# Reading a nanobody interface with carbon storage regulator

The target was carbon storage regulator, an RNA-binding protein, from the Stutzerimonas stutzeri group; the sequence used may be a single domain of it. The site combined strands bearing polar and hydrophobic side chains with a leucine-containing helix and the C-terminal tail.

Target sequence: MGKLLINRNRGQRVRLGVAEGHDPAELIRQLMTEGIWIEGEWVEARGQFRLVIEAPDGVQVLREELLANVR

Starting nanobody (VHH): QVKLEESGGGLVQAGRSLRLSCAASEHTFSRYDMGWFRQAPGKERESVAVIQSSDGSTSYADSVKGRFTISRDNAKKTLYLQMNSLKPEDTAVYYCAAVEDTINSEISWGQGTQVTVSS

Structure prediction before any mutation:
């Protein structure tokens, strides 16, 4: 279970996907037992959402602006 | 912010390989999410490959999967793109991109390196 801190401007997104090289059956088991946890806080002074994402290692978290075909 | 300089572009025959490099100016290089974009004449700039700083995970455009490999060397502050089995449709200016996880961070771009694939 990994923990990641990501700051997002209003309207910015992250994509949660499946990393290559991980056993899909094991990833599903981890999701069924532990899930994915997302904690968010609006930081008024900075005008940003601060997200803390906890997920199994096989879950890939990417900023949308680095992906050409995200929505 | 971070200064990025691409190199390794050139004219190459279809089916051959080419390796692009992107040198970064910052010793905090390991904190950057990075990627390669490309822009062909008359087209929008598109994402080609991305590598995440936190765990090194990668993502690729469908058109390059299995042929291109993104990697990074934090000690050398360098991002790489290994391009195998090149096709004429890979012809484009290739740009290095970086985003630091800081407040108000925006994509930092290099100046680009031209890749031309001839048949």

Residues are numbered sequentially along each chain, without an antibody numbering scheme. All structures and outcomes here were computed by a predictive model, and none was measured. Each candidate was compared with the reference, the best design up to that point. Initially this was the starting nanobody, which the model could not place reliably on the target.

## T58->R/D101->Q/N104->H

This candidate scored below the reference. It added a positive charge to CDR2, removed a negative one from CDR3 and put a histidine nearby. Neither design had a trustworthy pose, so contacts could not explain the drop.

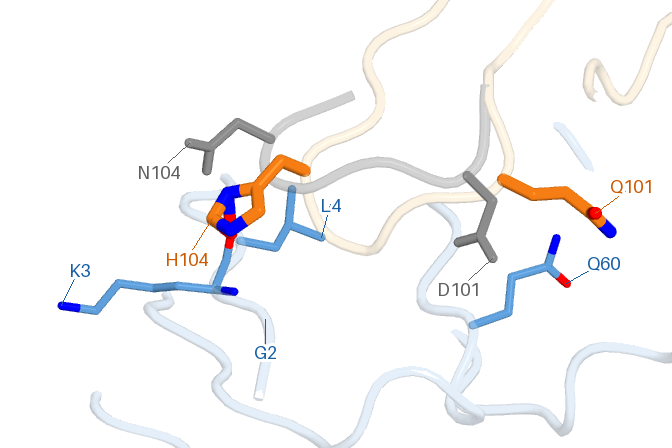
D101->Q/N104->H near target K3, L4 and Q60, with old side chains gray, new ones orange and target residues blue. The close-ups each come from a single predicted structure, whose polar contacts are dashed; a bond that most other predictions lack is treated as absent in the text.

## D101->Y

Predicted affinity was lower with D101->Y alone. A bulky aromatic ring took the place of a short acid in CDR3, but with the placement still uncertain, the effects of size and charge could not be separated.

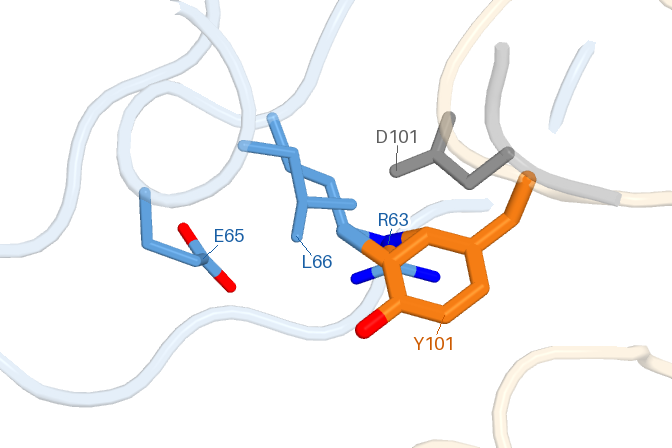
D101->Y with target R63, E65 and L66.

## S105->T

With threonine at CDR3 position 105, the candidate scored about level with the reference and was not kept. The hydroxyl survived and only a methyl group was added; the pose remained unresolved.

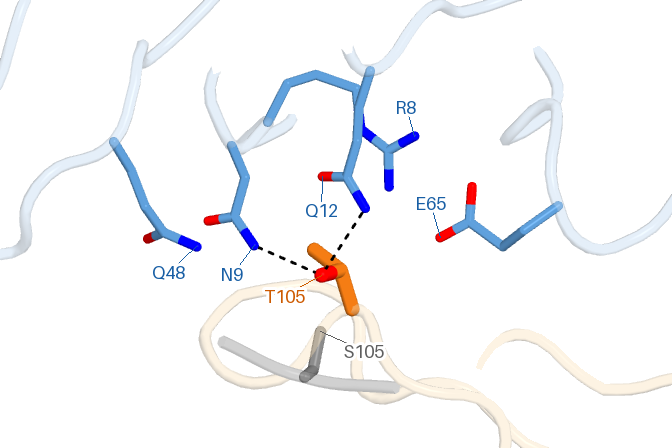
S105->T with target N9, Q12 and Q48.

## I107->V

I107->V made a poorer predicted binder. Valine shortened this CDR3 side chain by one carbon, though no dependable contacts showed why that mattered.

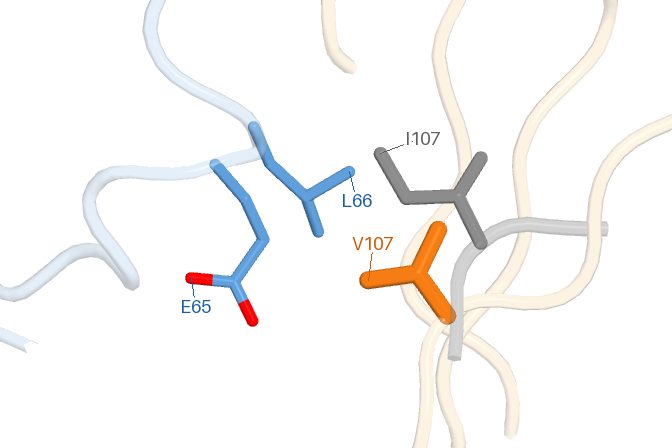
I107->V beside target E65 and L66.

## T58->H

Histidine at position 58 scored below the reference. It exchanged a small, branched CDR2 side chain for a polar ring, and the nanobody still had no clear position on the target.

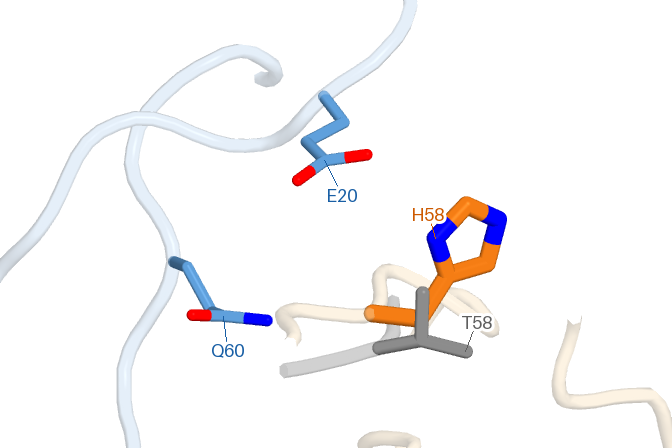
T58->H beside target E20 and Q60.

## V50->I/S57->I/I103->V

Together these replacements lowered predicted affinity. Two added hydrophobic bulk to CDR2 and the third trimmed CDR3. Extra nonpolar surface generally pays only where it can be buried, and no convincing complex emerged.

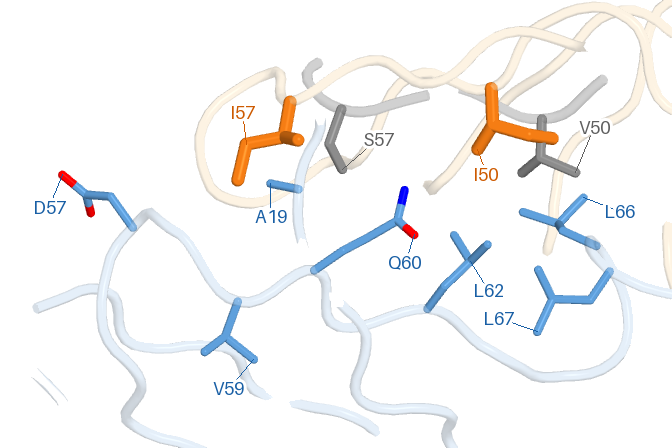
V50->I/S57->I with target Q60, L62, L66 and L67.

## D33->K/I103->R/N104->M

This combination was a poorer predicted binder. It reversed a CDR1 charge and put arginine and methionine into CDR3. Added positive charge may have suited this arginine-bearing target badly, but there was no reliable pose to support the idea.

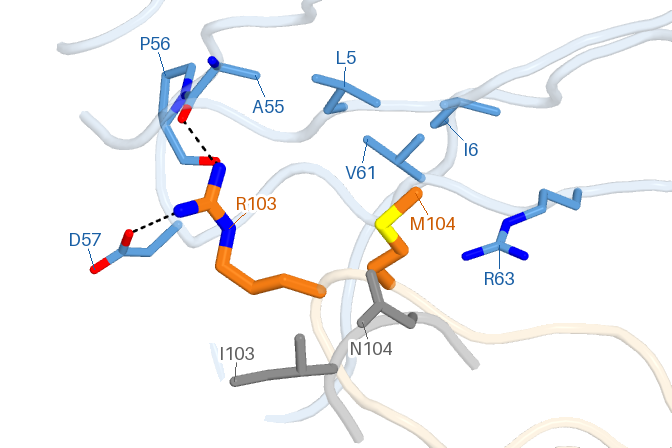
I103->R/N104->M with target L5, I6, D57 and R63.

## N104->L

The leucine candidate scored below the reference. Leucine is close to asparagine in size but its side chain cannot form hydrogen bonds; whether this CDR3 position lost any was unknown.

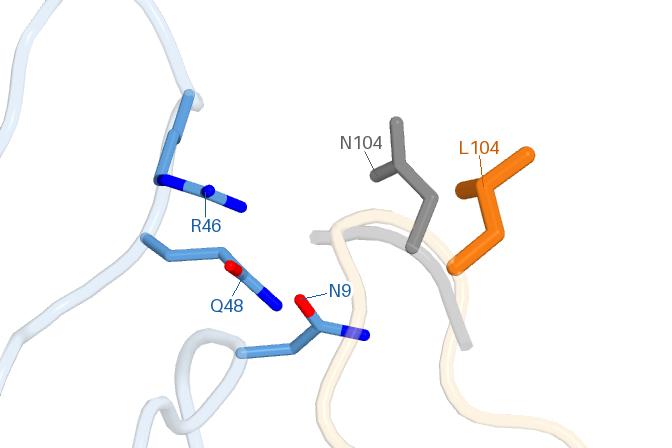
N104->L near target N9, R46 and Q48.

## D33->E/S59->T/I107->V

Predicted affinity fell with these conservative replacements, one in each CDR, and the pose stayed uncertain. I107->V had already scored below the reference alone, so the other two could not be judged.

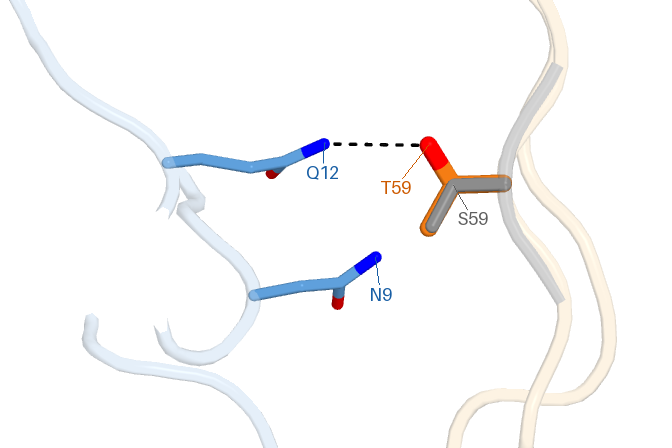
S59->T with target N9 and Q12.

## S59->V

Valine at position 59 gave a poorer predicted binder. A small hydrophobic branch replaced the CDR2 hydroxyl, with no identifiable partner on the target before or after.

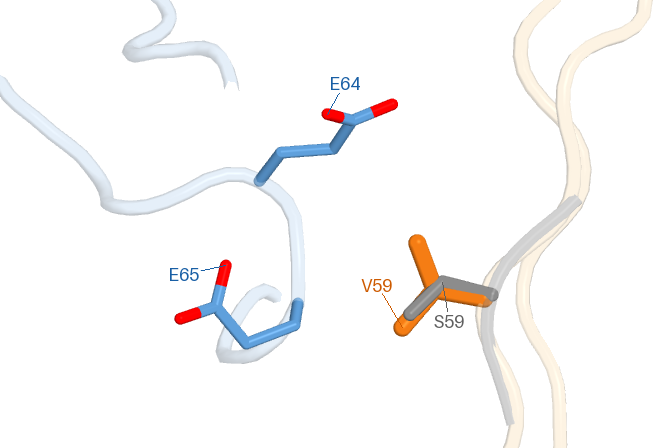
S59->V with target E64 and E65.

## T102->G

T102->G scored below the reference, which remained the starting nanobody. Glycine could have loosened CDR3, although the unsettled pose left that a guess.

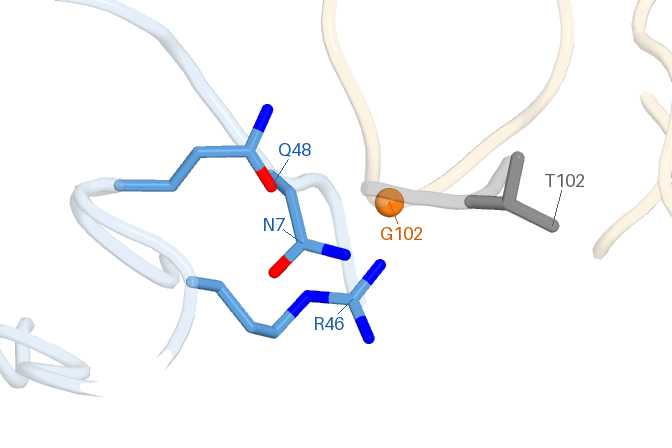
T102->G near target N7, R46 and Q48.

## I103->E

Predicted affinity was higher with I103->E, and this candidate became the reference. The model now placed the nanobody with confidence, and E103 in CDR3 lay against target R46. An acid plausibly suited that positive neighbor better than isoleucine had, although the modelled contact was packing rather than a salt bridge.

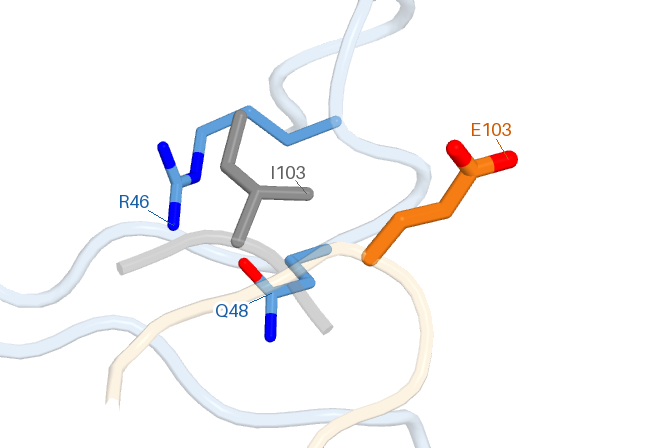
I103->E beside target R46 and Q48.

## M34->Y/D101->Q/N104->D

This candidate scored far below the reference, and the well-defined pose disappeared. Binder D101 had formed a salt bridge with target R63, packed against N7 and hydrogen-bonded to R46 through its own backbone. By comparison, binder M34 in CDR1 had only grazed target L66, and N104 had no consistent partner. Disturbing D101 was thus a plausible cause, but tyrosine could also have crowded the nanobody's core, where position 34 usually points.

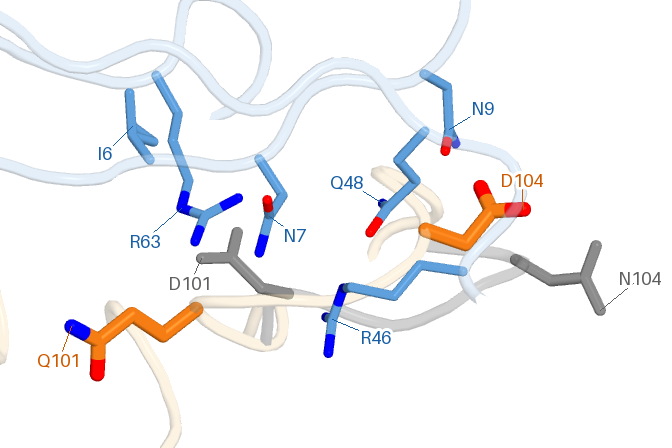
D101->Q/N104->D with target N7, R46, Q48 and R63.

## E103->N

Asparagine at position 103 lowered predicted affinity. The reference glutamate had rested on target R46; with the shorter, neutral amide, the placement became uncertain again. This suggested that charge, reach or both mattered, and that polarity alone was insufficient.

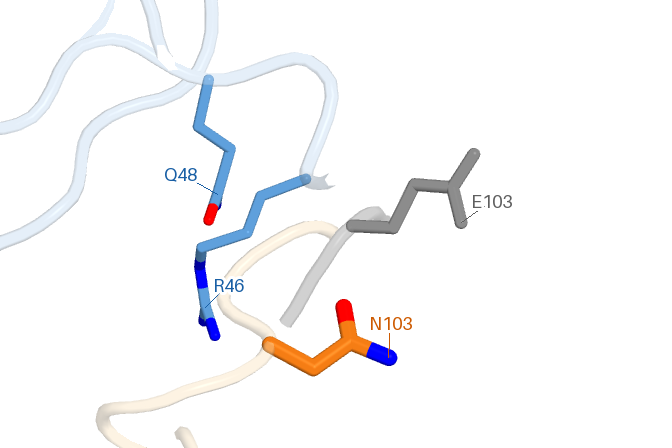
E103->N beside target R46 and Q48.

## S59->F

S59->F produced a far better predicted binder and joined E103 in the reference. Serine had only brushed target R15, Q60, L62 and L67, whereas the phenyl ring packed against L62, L67 and V70. It probably filled a hydrophobic patch that serine was too small to cover. Valine and threonine had been tried before E103 was present, so they offered no clean comparison of size.

The framework contacts shifted too. Binder F37 left target V70, and binder E44 lost its packing and salt bridge with R71. In exchange, binder E46 and the backbone of R45 engaged target N69, while binder S47 formed a backbone-to-backbone hydrogen bond with A68.

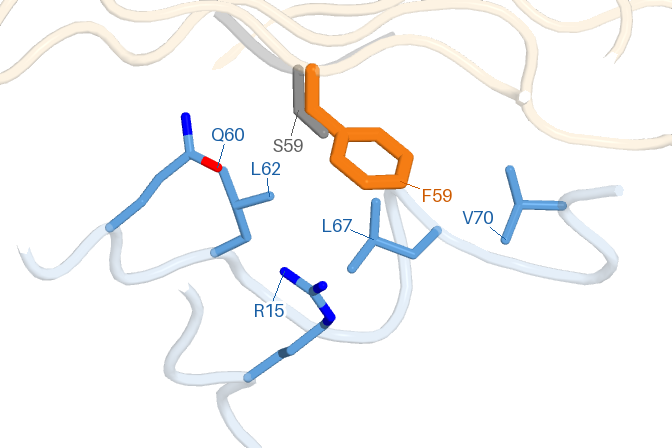
S59->F among target R15, Q60, L62, L67 and V70.

## E100->G/D101->N/N104->T

This CDR3 candidate scored above the reference, and all three replacements were carried forward. In the F59 design, binder D101 had bonded to target N7 and R63 through its backbone, without the earlier salt bridge. N101 kept a backbone bond to N7, packed on I6 and N7, and used its side chain to hydrogen-bond with R63 and the backbones of L5 and N7. An amide both donates and accepts hydrogen bonds, which may have suited this strand better than a carboxylate that only accepts.

Binder G100, like the glutamate before it, scarcely met target R63. T104 gave up asparagine's hydrogen bond to target Q48, and binder S105 gained one. The contacts pointed toward N101, but the gain could be credited only to the set.

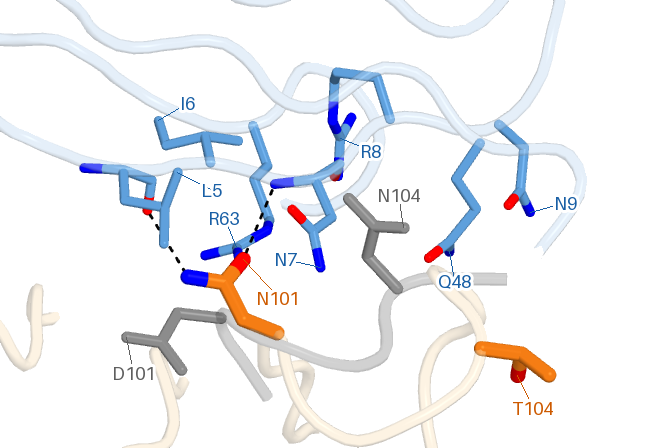
D101->N/N104->T with target L5, I6, N7, Q48 and R63.

## N101->A

Predicted affinity was far lower with N101->A. Alanine kept no stable contact, losing the whole network with target L5, I6, N7 and R63, and binder V99 also came away from R63. New contacts from binder E103 to target R46 and from S105 to Q12 did not compensate. This single replacement supported the inference that the asparagine side chain anchored CDR3.

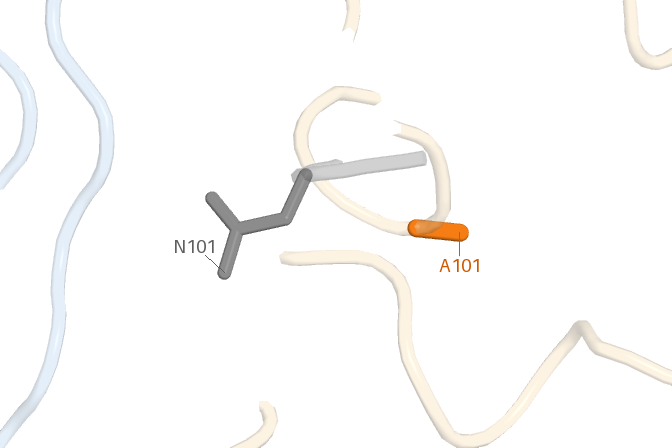
N101->A, with no target residue close enough to be drawn.

## What the target wants from a binder

The best design carried S59->F/E100->G/D101->N/I103->E/N104->T. It scored far above the starting nanobody and had a confidently modelled interface.

Final sequence: QVKLEESGGGLVQAGRSLRLSCAASEHTFSRYDMGWFRQAPGKERESVAVIQSSDGSTFYADSVKGRFTISRDNAKKTLYLQMNSLKPEDTAVYYCAAVGNTETSEISWGQGTQVTVSS

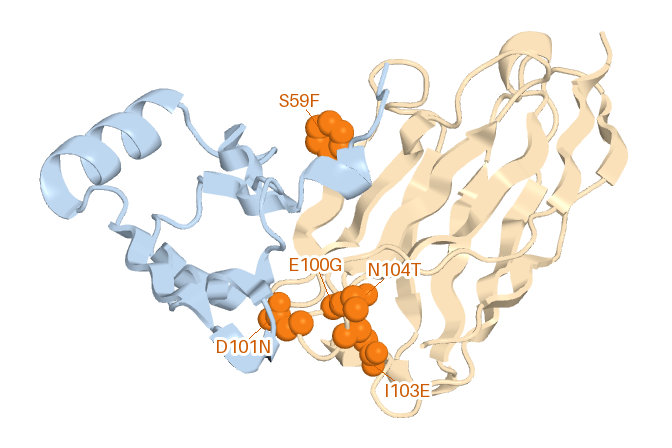
The whole final complex, with the target pale blue, the binder pale orange and side chains that differ from the start as orange spheres.

The predictions favored two anchors: a large hydrophobic side chain at binder position 59, here phenylalanine, against target L62, L67 and V70, and a short amide at 101, bonded to the L5–N7 strand and R63. They also favored glutamate at 103, which first settled the pose, although its contact with target R46 did not persist in the final model.

Other contacts supported these anchors, with less evidence about their individual worth. Nonpolar binder residues F37, V50 and V99 covered target L66, and I107 packed on E65. Binder D33 and K65 formed salt bridges with target R63 and E20, respectively. Small polar side chains supplied hydrogen bonds, binder S57 to target Q60 and S105 to Q48, while the framework held the tail from A68 to R71.

The predictions argued most clearly against alanine at 101, serine at 59 and a return to isoleucine, or a move to asparagine, at 103. Tyrosine at 101, leucine at 104, glycine at 102, valine at 59 or 107 and histidine at 58 were also disfavored, but only in designs without a reliable pose, making them weaker guides to this interface.